# Reading a Nanobody Interface, One Mutant at a Time

A glutamate on one of this target's helices lies under much of the binder's second loop, an acidic spot ringed by greasier neighbours. What should a binder place against it, and against the surface around it?

The target is a DUF2513 domain-containing protein from Bacillota, and the binder is a nanobody, which meets it through three loops: CDR1, CDR2 and CDR3. Every structure and every outcome here is a computer prediction; nothing was measured in an assay.

Target sequence: MRLNPDCVRDTLLYLEEQLAINCKDNTFEFITLSQVTECMLIKYKNKYTEEDIWYTIYNLRQVHFIEGKFNDTGNHKMILCNIENITWNGHQFLETIRPNTIWEAVKNKAKQIGGISISGLSIISSSVIQGLASNPDFIQSIVDKMK

Starting binder sequence: DVQLVESGGGLVQAGGSLRVSCAASGRLDDNYRMGWFRQAPGKEREFVAAITSFVGLQYYADSVKGRFTISRDSAKNTVYLQMNSLKPEDTAVYYCAALLFGFSGEDYTASSVDYWGQGTQVTVSS

Folding the sequences together gives this model.
Amino acid sequence: MRLNPDCVRDTLLYLEEQLAINCKDNTFEFITLSQVTECMLIKYKNKYTEEDIWYTIYNLRQVHFIEGKFNDTGNHKMILCNIENITWNGHQFLETIRPNTIWEAVKNKAKQIGGISISGLSIISSSVIQGLASNPDFIQSIVDKMK
Amino acid sequence: DVQLVESGGGLVQAGGSLRVSCAASGRLDDNYRMGWFRQAPGKEREFVAAITSFVGLQYYADSVKGRFTISRDSAKNTVYLQMNSLKPEDTAVYYCAALLFGFSGEDYTASSVDYWGQGTQVTVSS
Repeated sequence: MRLNPDCVRDTLLYLEEQLAINCKDNTFEFITLSQVTECMLIKYKNKYTEEDIWYTIYNLRQVHFIEGKFNDTGNHKMILCNIENITWNGHQFLETIRPNTIWEAVKNKAKQIGGISISGLSIISSSVIQGLASNPDFIQSIVDKMK
Repeated sequence: DVQLVESGGGLVQAGGSLRVSCAASGRLDDNYRMGWFRQAPGKEREFVAAITSFVGLQYYADSVKGRFTISRDSAKNTVYLQMNSLKPEDTAVYYCAALLFGFSGEDYTASSVDYWGQGTQVTVSS
């Protein structure tokens, strides 16, 4: 199974919004895998498969960009997954990929590499942001080359 | 521990309707889906329908789409299967099932089911 980068960004945005709503509504502190999956399917009109969303959550766990109560069974068919928060590193990553122009540059570079991981996307997005801080015209030239 | 108890099976004429229900006792983790499988004589158990726990997304086998409707009453921990326009080939033992969403995309096979009911017989006469 291959990671879907747009699903990664959209999942983090959904979690950020839903965790803020839960805090205001004084409701549950966590989001279940069922909630993320079902709501993402509806919100994005089946742009993502259930497997895309599941694999995204699994990888976000593995790099500790989200935290909560997780318990995998030995048969790897089942994941107890109650998401309580986006971590500091998860928020830092999301902020680097939130602007659409940066995100398109990140995706194009990730496609060139031919393999995609959360860690790889984080390295690429940090490099793009560092280039922007050093030379603002650099971002524009990257965007122009990728068209 | 979770126990699934089916009811509502029986004998019905072709073209008729029947509703089966499944009550779950105990605590079922919100990540479980509830649904129905069936087993005709000499065949393997096959998926019929499932409903998800959060907003109630519904999934159906192609053979029953448009004829069967799955629903749930979360207050009673109960799922229902309304079977309309019944055919003799719908004759089977209908099993209530609880299964988790799986990583490998393996989601609606008998091997994915963690909890089974004892089954209820549905017989459709021609």

Residues are numbered sequentially along each chain, not by an antibody scheme. The glutamate is the target's Glu38. In the starting model, the binder's Thr52, Ser53, Phe54, Val55 and Leu57 all contact it. Nearby, the binder's Arg33 forms a salt bridge with the target's Glu50, while Phe101 and Phe103 of CDR3 pack against the target's Trp54.

Each mutant below is built on the working design, the best one so far. Try to answer each problem before reading its solution.

## CDR2 beside Glu38 and Glu50

Problem: Tyr59 lies at the far end of CDR2. Would you be able to tell whether Y59N damages the interface between this binder and the target?

Solution: No, predicted binding holds about level, and the working design stays as it was. Tyr59 hydrogen-bonds to the target's Glu50; Asn59 makes no steady contact. Elsewhere, the binder's Leu100 gains packing on the target's Lys77. The lost hydrogen bond was probably worth little.

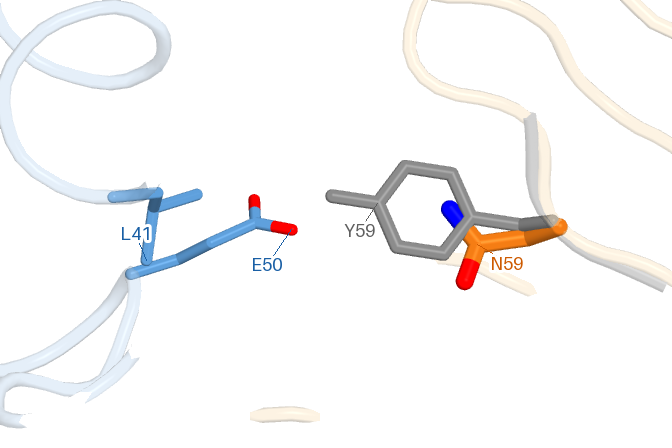
Y59N near the target's Leu41 and Glu50, with the old side chain in gray, the new one in orange and the target's residues in blue. Dashes in these pictures mark polar contacts in a single prediction; only those that persist from model to model count as bonds in the text.

Problem: Thr52 sits near the start of CDR2. Does T52L make the binder bind the target better?

Solution: No, it is predicted to bind worse, so the mutation is dropped. Thr52 both hydrogen-bonds to and packs against the target's Glu38. Leu52 keeps only the packing, even though the backbones of Gly56 and Leu57 gain hydrogen bonds to Glu38. The likely reason is that leucine's side chain cannot hydrogen-bond to an acid.

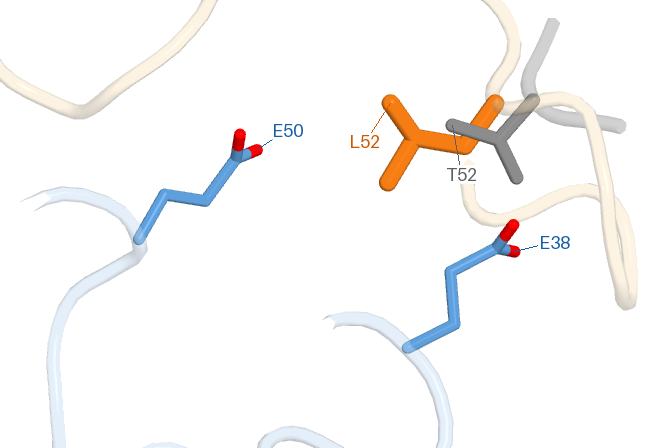
T52L beside the target's Glu38 and Glu50.

Problem: Phe54 is in the middle of CDR2. Is the binder worse after F54L than the working design is?

Solution: Yes, it is predicted to bind far worse, and Phe54 stays. Phe54 packs over the target's Gln35, Glu38 and Cys39, and its backbone hydrogen-bonds to Glu38. With Leu54 the model finds no placement it can trust, so there are no new contacts to read. Leucine is greasy too, which suggests that the aromatic ring matters.

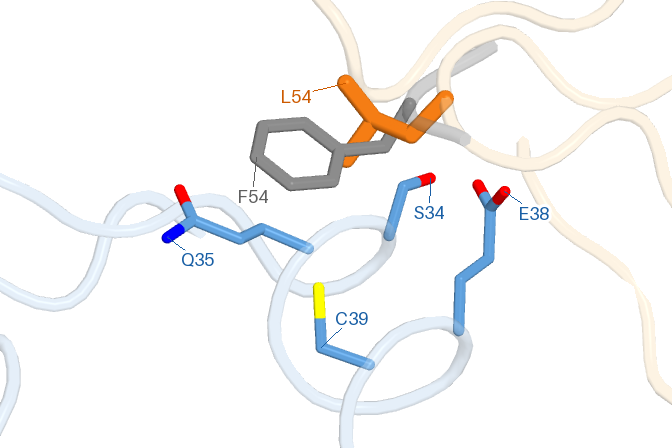
F54L against the target's Ser34, Gln35, Glu38 and Cys39.

Problem: Gly56 follows shortly after in the same loop. Can the G56K mutant out-bind the working design?

Solution: No, it is predicted to fall short, and the glycine is kept. One might expect a lysine to be drawn to the target's Glu38, yet both Gly56 and Lys56 only graze it. The contacts do not explain the loss.

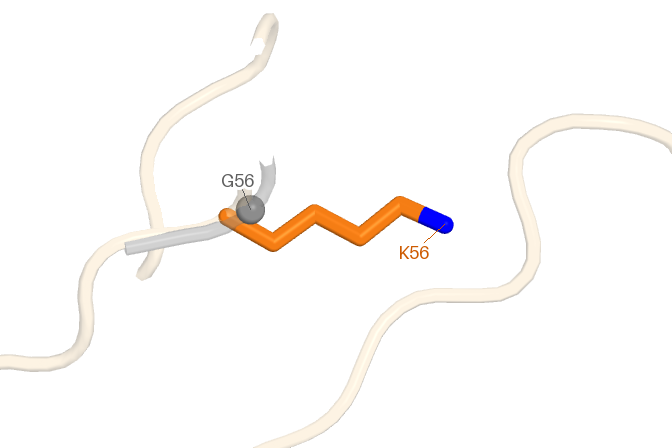
G56K in CDR2, with no target residue close enough to be drawn.

## All three loops, from Ile79 to Trp54

Problem: This mutant changes one residue in each loop: D29S in CDR1, S53P in CDR2 and F103I in CDR3. Would the three together make the binder better?

Solution: Probably, yes: predicted binding improves, and all three mutations enter the working design. Asp29 packs on the target's Leu80, whereas Ser29 packs on Ile79 and its side chain hydrogen-bonds to that residue's backbone. Ser53 gives up a backbone hydrogen bond to Glu38, and Pro53 packs on Ser34 instead. Ile103 loses steady contact with Trp54. The binder's Asn31 also gains a hydrogen bond to the backbone of Ile79. The added CDR1 contacts may help, but the gain cannot be assigned to any one mutation.

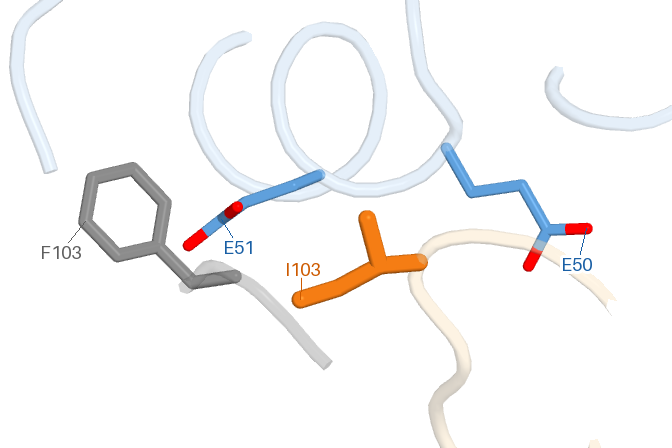
F103I near the target's Glu50 and Glu51, with the old binder laid onto the new pose.

Problem: Three CDR3 positions change next: F101V, Y108P and D114N. Does this combination damage the interface?

Solution: Yes, binding is predicted to suffer, and the working design stands. Val101 still packs on the target's Trp54 and adds Met78. Tyr108 only brushed Glu50, and Pro108 makes no steady contact. Asp114 forms a salt bridge with the target's Lys77; Asn114 swaps it for a hydrogen bond to the backbone of Met78. Asn31 also loses its hydrogen bonds to Ser34. Giving up a charge pair may contribute, though the mutations were not separated.

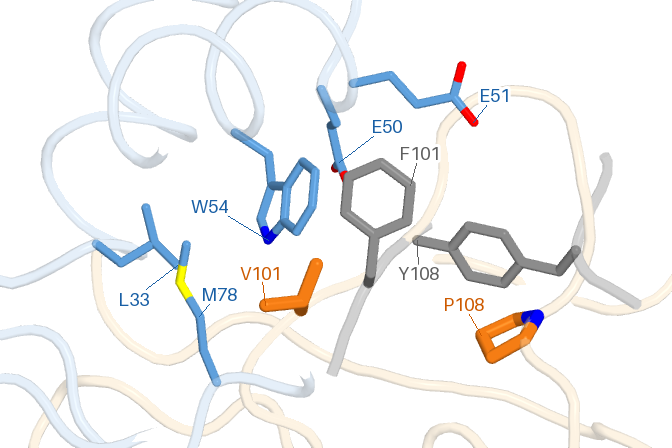
F101V and Y108P near the target's Leu33, Glu50, Glu51, Trp54 and Met78.

## Leu57 and Leu101 along the helix

Problem: Leu57 is a greasy residue late in CDR2. Does L57N make the binder bind better?

Solution: No, it is predicted to bind far worse, and Leu57 remains. Leu57 packs on the target's Glu38, Leu41 and Ile42, while Asn57 has no steady contact. Phe54 also loses its packing on Glu38, and Phe101 moves from Trp54 to Ser34 and Thr37. A polar side chain is probably a poor match for Leu41 and Ile42.

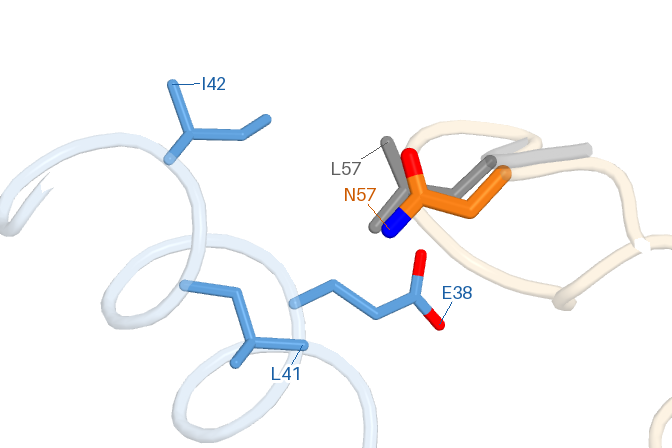
L57N beside the target's Glu38, Leu41 and Ile42.

Problem: Phe101 sits in CDR3. Is the binder worse after F101L than the working design is?

Solution: No, it is predicted to bind better, and F101L joins the working design. Phe101 packs on the target's Trp54; Leu101 packs on Ser34. Gly102 gains a backbone hydrogen bond to Glu50, and Ile103 reaches Met1. In exchange, Asn31 loses a hydrogen bond to Ser34 and Tyr59 loses one to Glu50. Leucine is smaller but still greasy, which may let its neighbours settle closer.

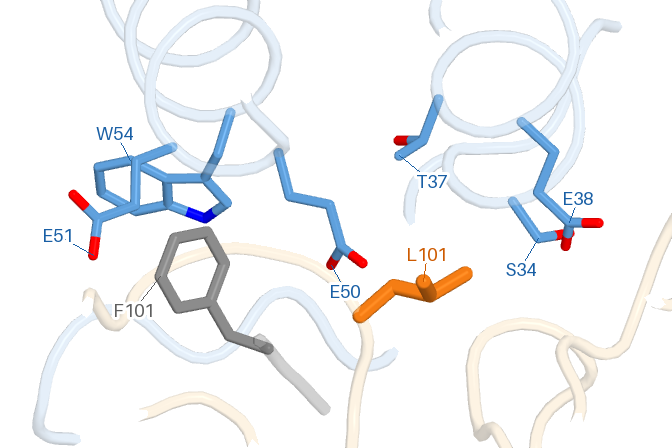
F101L near the target's Ser34, Thr37, Glu38, Glu50, Glu51 and Trp54.

Problem: One CDR2 mutation, V55L, comes with two in CDR3, G102R and S104P. Can this mutant out-bind the working design?

Solution: No, it is predicted to tie, so nothing is carried forward. Leu55 keeps the backbone hydrogen bond and packing at the target's Glu38, but trades Ile42 for Cys39. Arg102 loses the backbone hydrogen bond to Glu50, and neither Ser104 nor Pro104 has a steady contact. Ile103 loses Met1 and Trp54, while Asn31 and Tyr59 regain hydrogen bonds to Ser34 and Glu50. These losses and gains may roughly cancel.

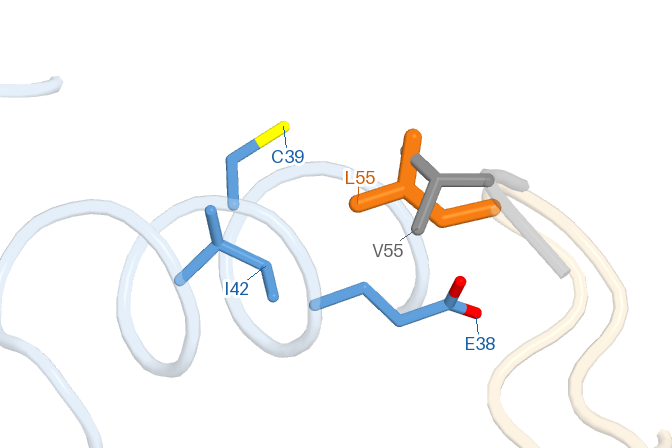
V55L near the target's Glu38, Cys39 and Ile42.

Problem: Here D30G in CDR1, L57F in CDR2 and G102E in CDR3 arrive together. Would they make the binder better?

Solution: Probably not; predicted binding is far worse, and the working design is unchanged. Gly30 keeps the backbone hydrogen bond to the target's Ser34, and Phe57 still packs on Glu38, Leu41 and Ile42. Glu102 packs on Lys77 but loses the backbone hydrogen bond to Glu50. Phe54 also loses its packing on Glu38. An added negative charge near Glu50 is one plausible cost, but the mutations remain entangled.

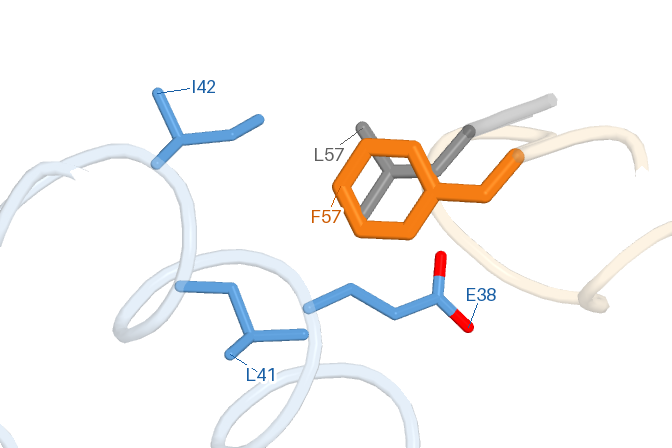
L57F over the target's Glu38, Leu41 and Ile42.

## Asn31 and the centre of the binding face

Problem: N31V changes CDR1, while G102R and Y108L change CDR3. Does this set damage the interface?

Solution: Yes, binding is predicted to suffer badly, and the set is discarded. Asn31's side chain hydrogen-bonds to the backbones of the target's Leu33, Ser34 and Ile79. The mutant's pose is too uncertain to show what replaces those bonds. Valine cannot make them, which may matter, but its effect is not isolated. G102R already appeared in a mutant that held level.

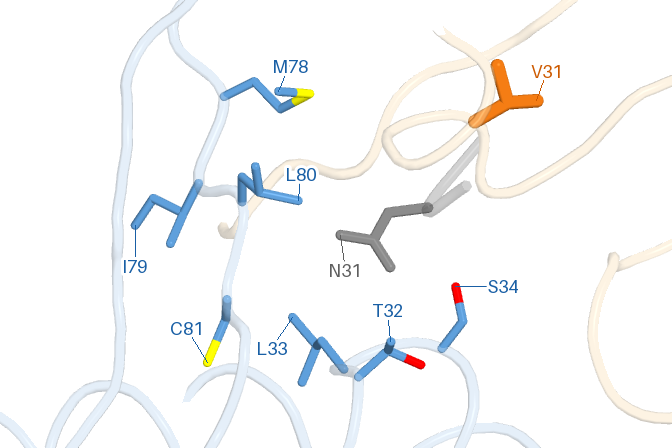
N31V near the target's Thr32, Leu33, Ser34, Met78, Ile79, Leu80 and Cys81.

Problem: Met34 follows closely in CDR1. Does M34L improve binding?

Solution: No, predicted binding stays about the same, and methionine is kept. Neither side chain steadily contacts the target, and swapping one greasy residue for another is a mild change.

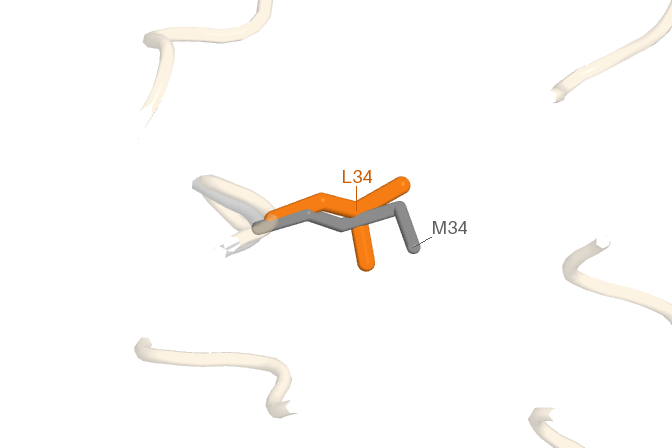
M34L in CDR1, with no target residue close enough to be drawn.

Problem: R33K in CDR1 is combined with L57E and Y59L in CDR2. Is this a worse binder than the working design?

Solution: Yes, it is predicted to bind worse, and the working design stays. Lys33 preserves the salt bridge with the target's Glu50. Glu57 loses Leu57's packing on Glu38 and Ile42, and Leu59 makes no steady contact. A negative charge is likely unwelcome beside Glu38, though the three effects cannot be separated.

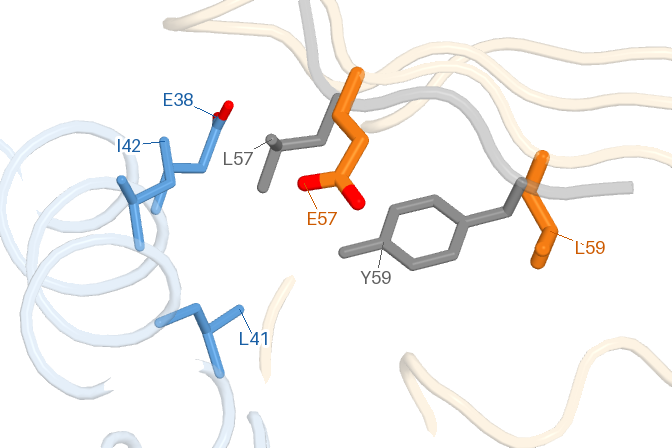
L57E and Y59L near the target's Glu38, Leu41 and Ile42.

Problem: Ser104 lies in the middle of CDR3. Can the S104D mutant out-bind the working design?

Solution: No, it is predicted to tie, and serine stays. Neither residue steadily contacts the target. Gly102 loses its backbone hydrogen bond to Glu50, apparently at little cost.

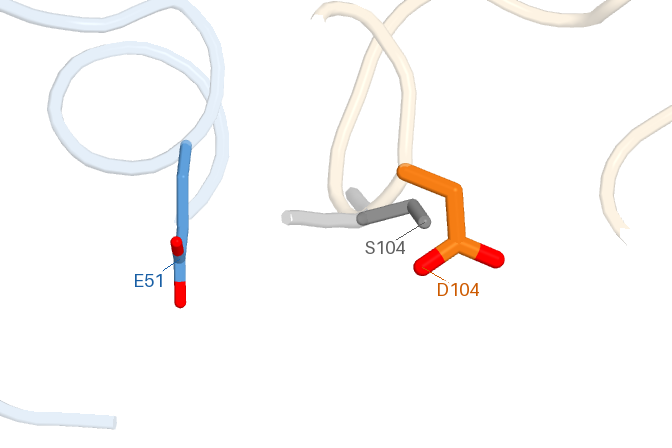
S104D near the target's Glu51.

## CDR2 and CDR3 across Ser34, Glu50 and His76

Problem: P53S and F54Y in CDR2 join S104D in CDR3. Would they make the binder better?

Solution: Probably not; predicted binding looks unchanged, and none is adopted. Ser53 replaces packing on the target's Ser34 with a hydrogen bond to it, plus a backbone hydrogen bond to Glu38. Tyr54 keeps all of Phe54's contacts, as might be expected when the aromatic ring is retained. Asp104 barely reaches Glu51.

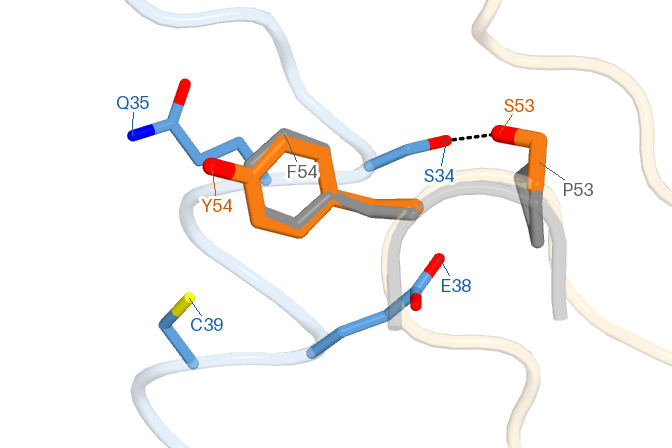
F54Y and P53S near the target's Ser34, Gln35, Glu38 and Cys39.

Problem: P53S returns, now with I103F and E106S in CDR3. Does this mutant damage the interface?

Solution: No, predicted binding holds, and the working design is kept. Ser53 makes the same hydrogen bonds as before. Phe103 keeps Trp54, loses Met1, and exchanges packing on the target's His76 for a backbone-to-backbone hydrogen bond. Ser106 gains a hydrogen bond to Glu50, but Gly102 loses its own. The trades may balance.

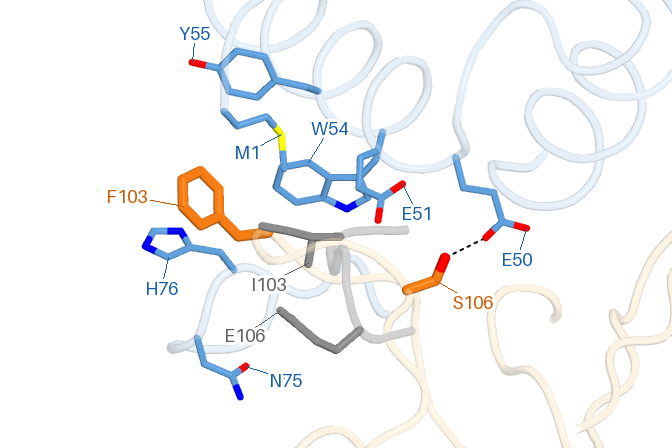
I103F and E106S near the target's Met1, Glu50, Glu51, Trp54, Tyr55, Asn75 and His76.

Problem: Gly102 is next to Leu101 in CDR3. Does G102P make the binder bind better?

Solution: No, predicted binding stays about the same, and glycine remains. Pro102 loses the backbone hydrogen bond to the target's Glu50, and Leu101 loses its packing on Ser34. Asn31 gains a hydrogen bond to Ser34, and the backbone of Ser112 gains one to Lys77, which may compensate.

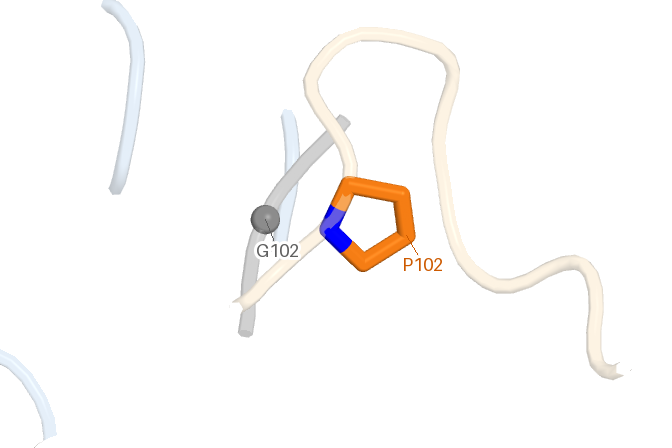
G102P in CDR3, with the old binder laid onto the new pose and no target residue close enough to be drawn.

Problem: N31Y in CDR1 is paired with I103P and G105I in CDR3. Is the result worse than the working design?

Solution: Yes, it is predicted to bind far worse, and all three mutations are rejected. Tyr31 only skims the target's Thr32, Ser34 and Asn82, losing Asn31's hydrogen bonds. Pro103 is left with faint touches where Ile103 packs on Met1, Trp54 and His76. Ser29 and Asp30 lose their hydrogen bonds too. Tyrosine's bulk may be a poor fit at position 31, but the mutations are not separated.

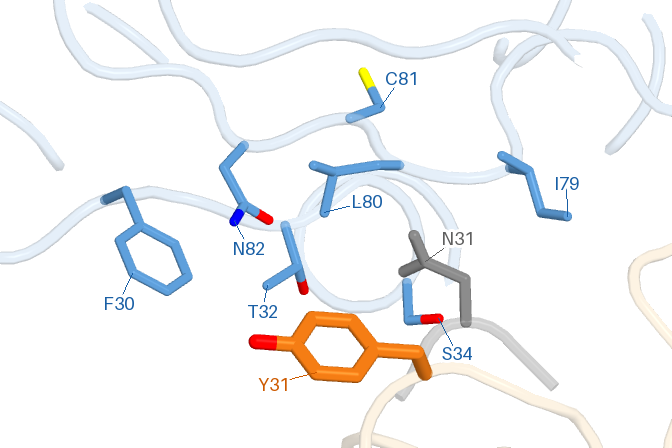
N31Y near the target's Phe30, Thr32, Ser34, Ile79, Leu80, Cys81 and Asn82.

## The finished interface

The best design overall is the working design that took in D29S, S53P, F103I and then F101L. It is predicted to bind better than the start, with moderate confidence in its interface.

Final binder sequence: DVQLVESGGGLVQAGGSLRVSCAASGRLSDNYRMGWFRQAPGKEREFVAAITPFVGLQYYADSVKGRFTISRDSAKNTVYLQMNSLKPEDTAVYYCAALLLGISGEDYTASSVDYWGQGTQVTVSS

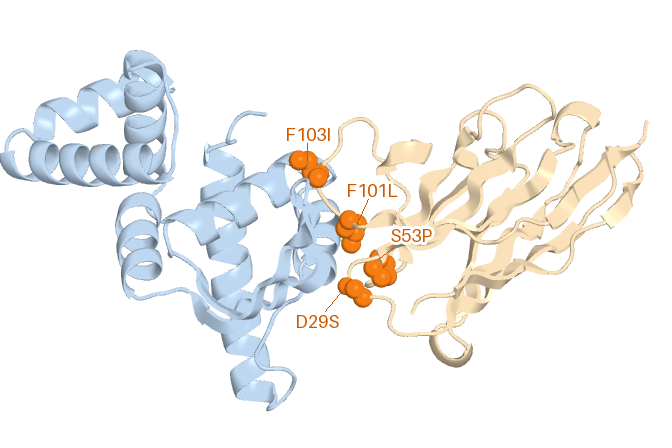
The whole final complex, with the target in pale blue, the binder in pale orange and the side chains that differ from the start as orange spheres.

## What this target wants from a binder

The predictions favor a CDR2 that combines greasy and polar contacts around the target's Glu38. Position 54 wants an aromatic ring: leucine alone fails badly, while tyrosine holds level in company. Position 57 favors leucine against Leu41 and Ile42. Asparagine alone is far worse there, and the mutants carrying glutamate or phenylalanine also lose, though with other changes present. Threonine suits position 52, where its side chain can hydrogen-bond to Glu38, and glycine is preferred over lysine at 56 for reasons the contacts leave open.

In CDR1, asparagine at 31 looks valuable for its hydrogen bonds to the target's backbone; both mutants replacing it fall far behind, but never through that mutation alone. A positive charge at 33 suits Glu50, and Asp114 in CDR3 makes a sensible partner for Lys77.

Leucine is favored over phenylalanine at 101. At 103, isoleucine and phenylalanine both appear workable, while proline appears only in a mutant that does much worse. Positions 34, 59, 102 and 104 tolerate some change, so they matter less for predicted binding. Even so, it is prudent to avoid adding negative charge near Glu38 and Glu50, or polar side chains where Leu57 packs.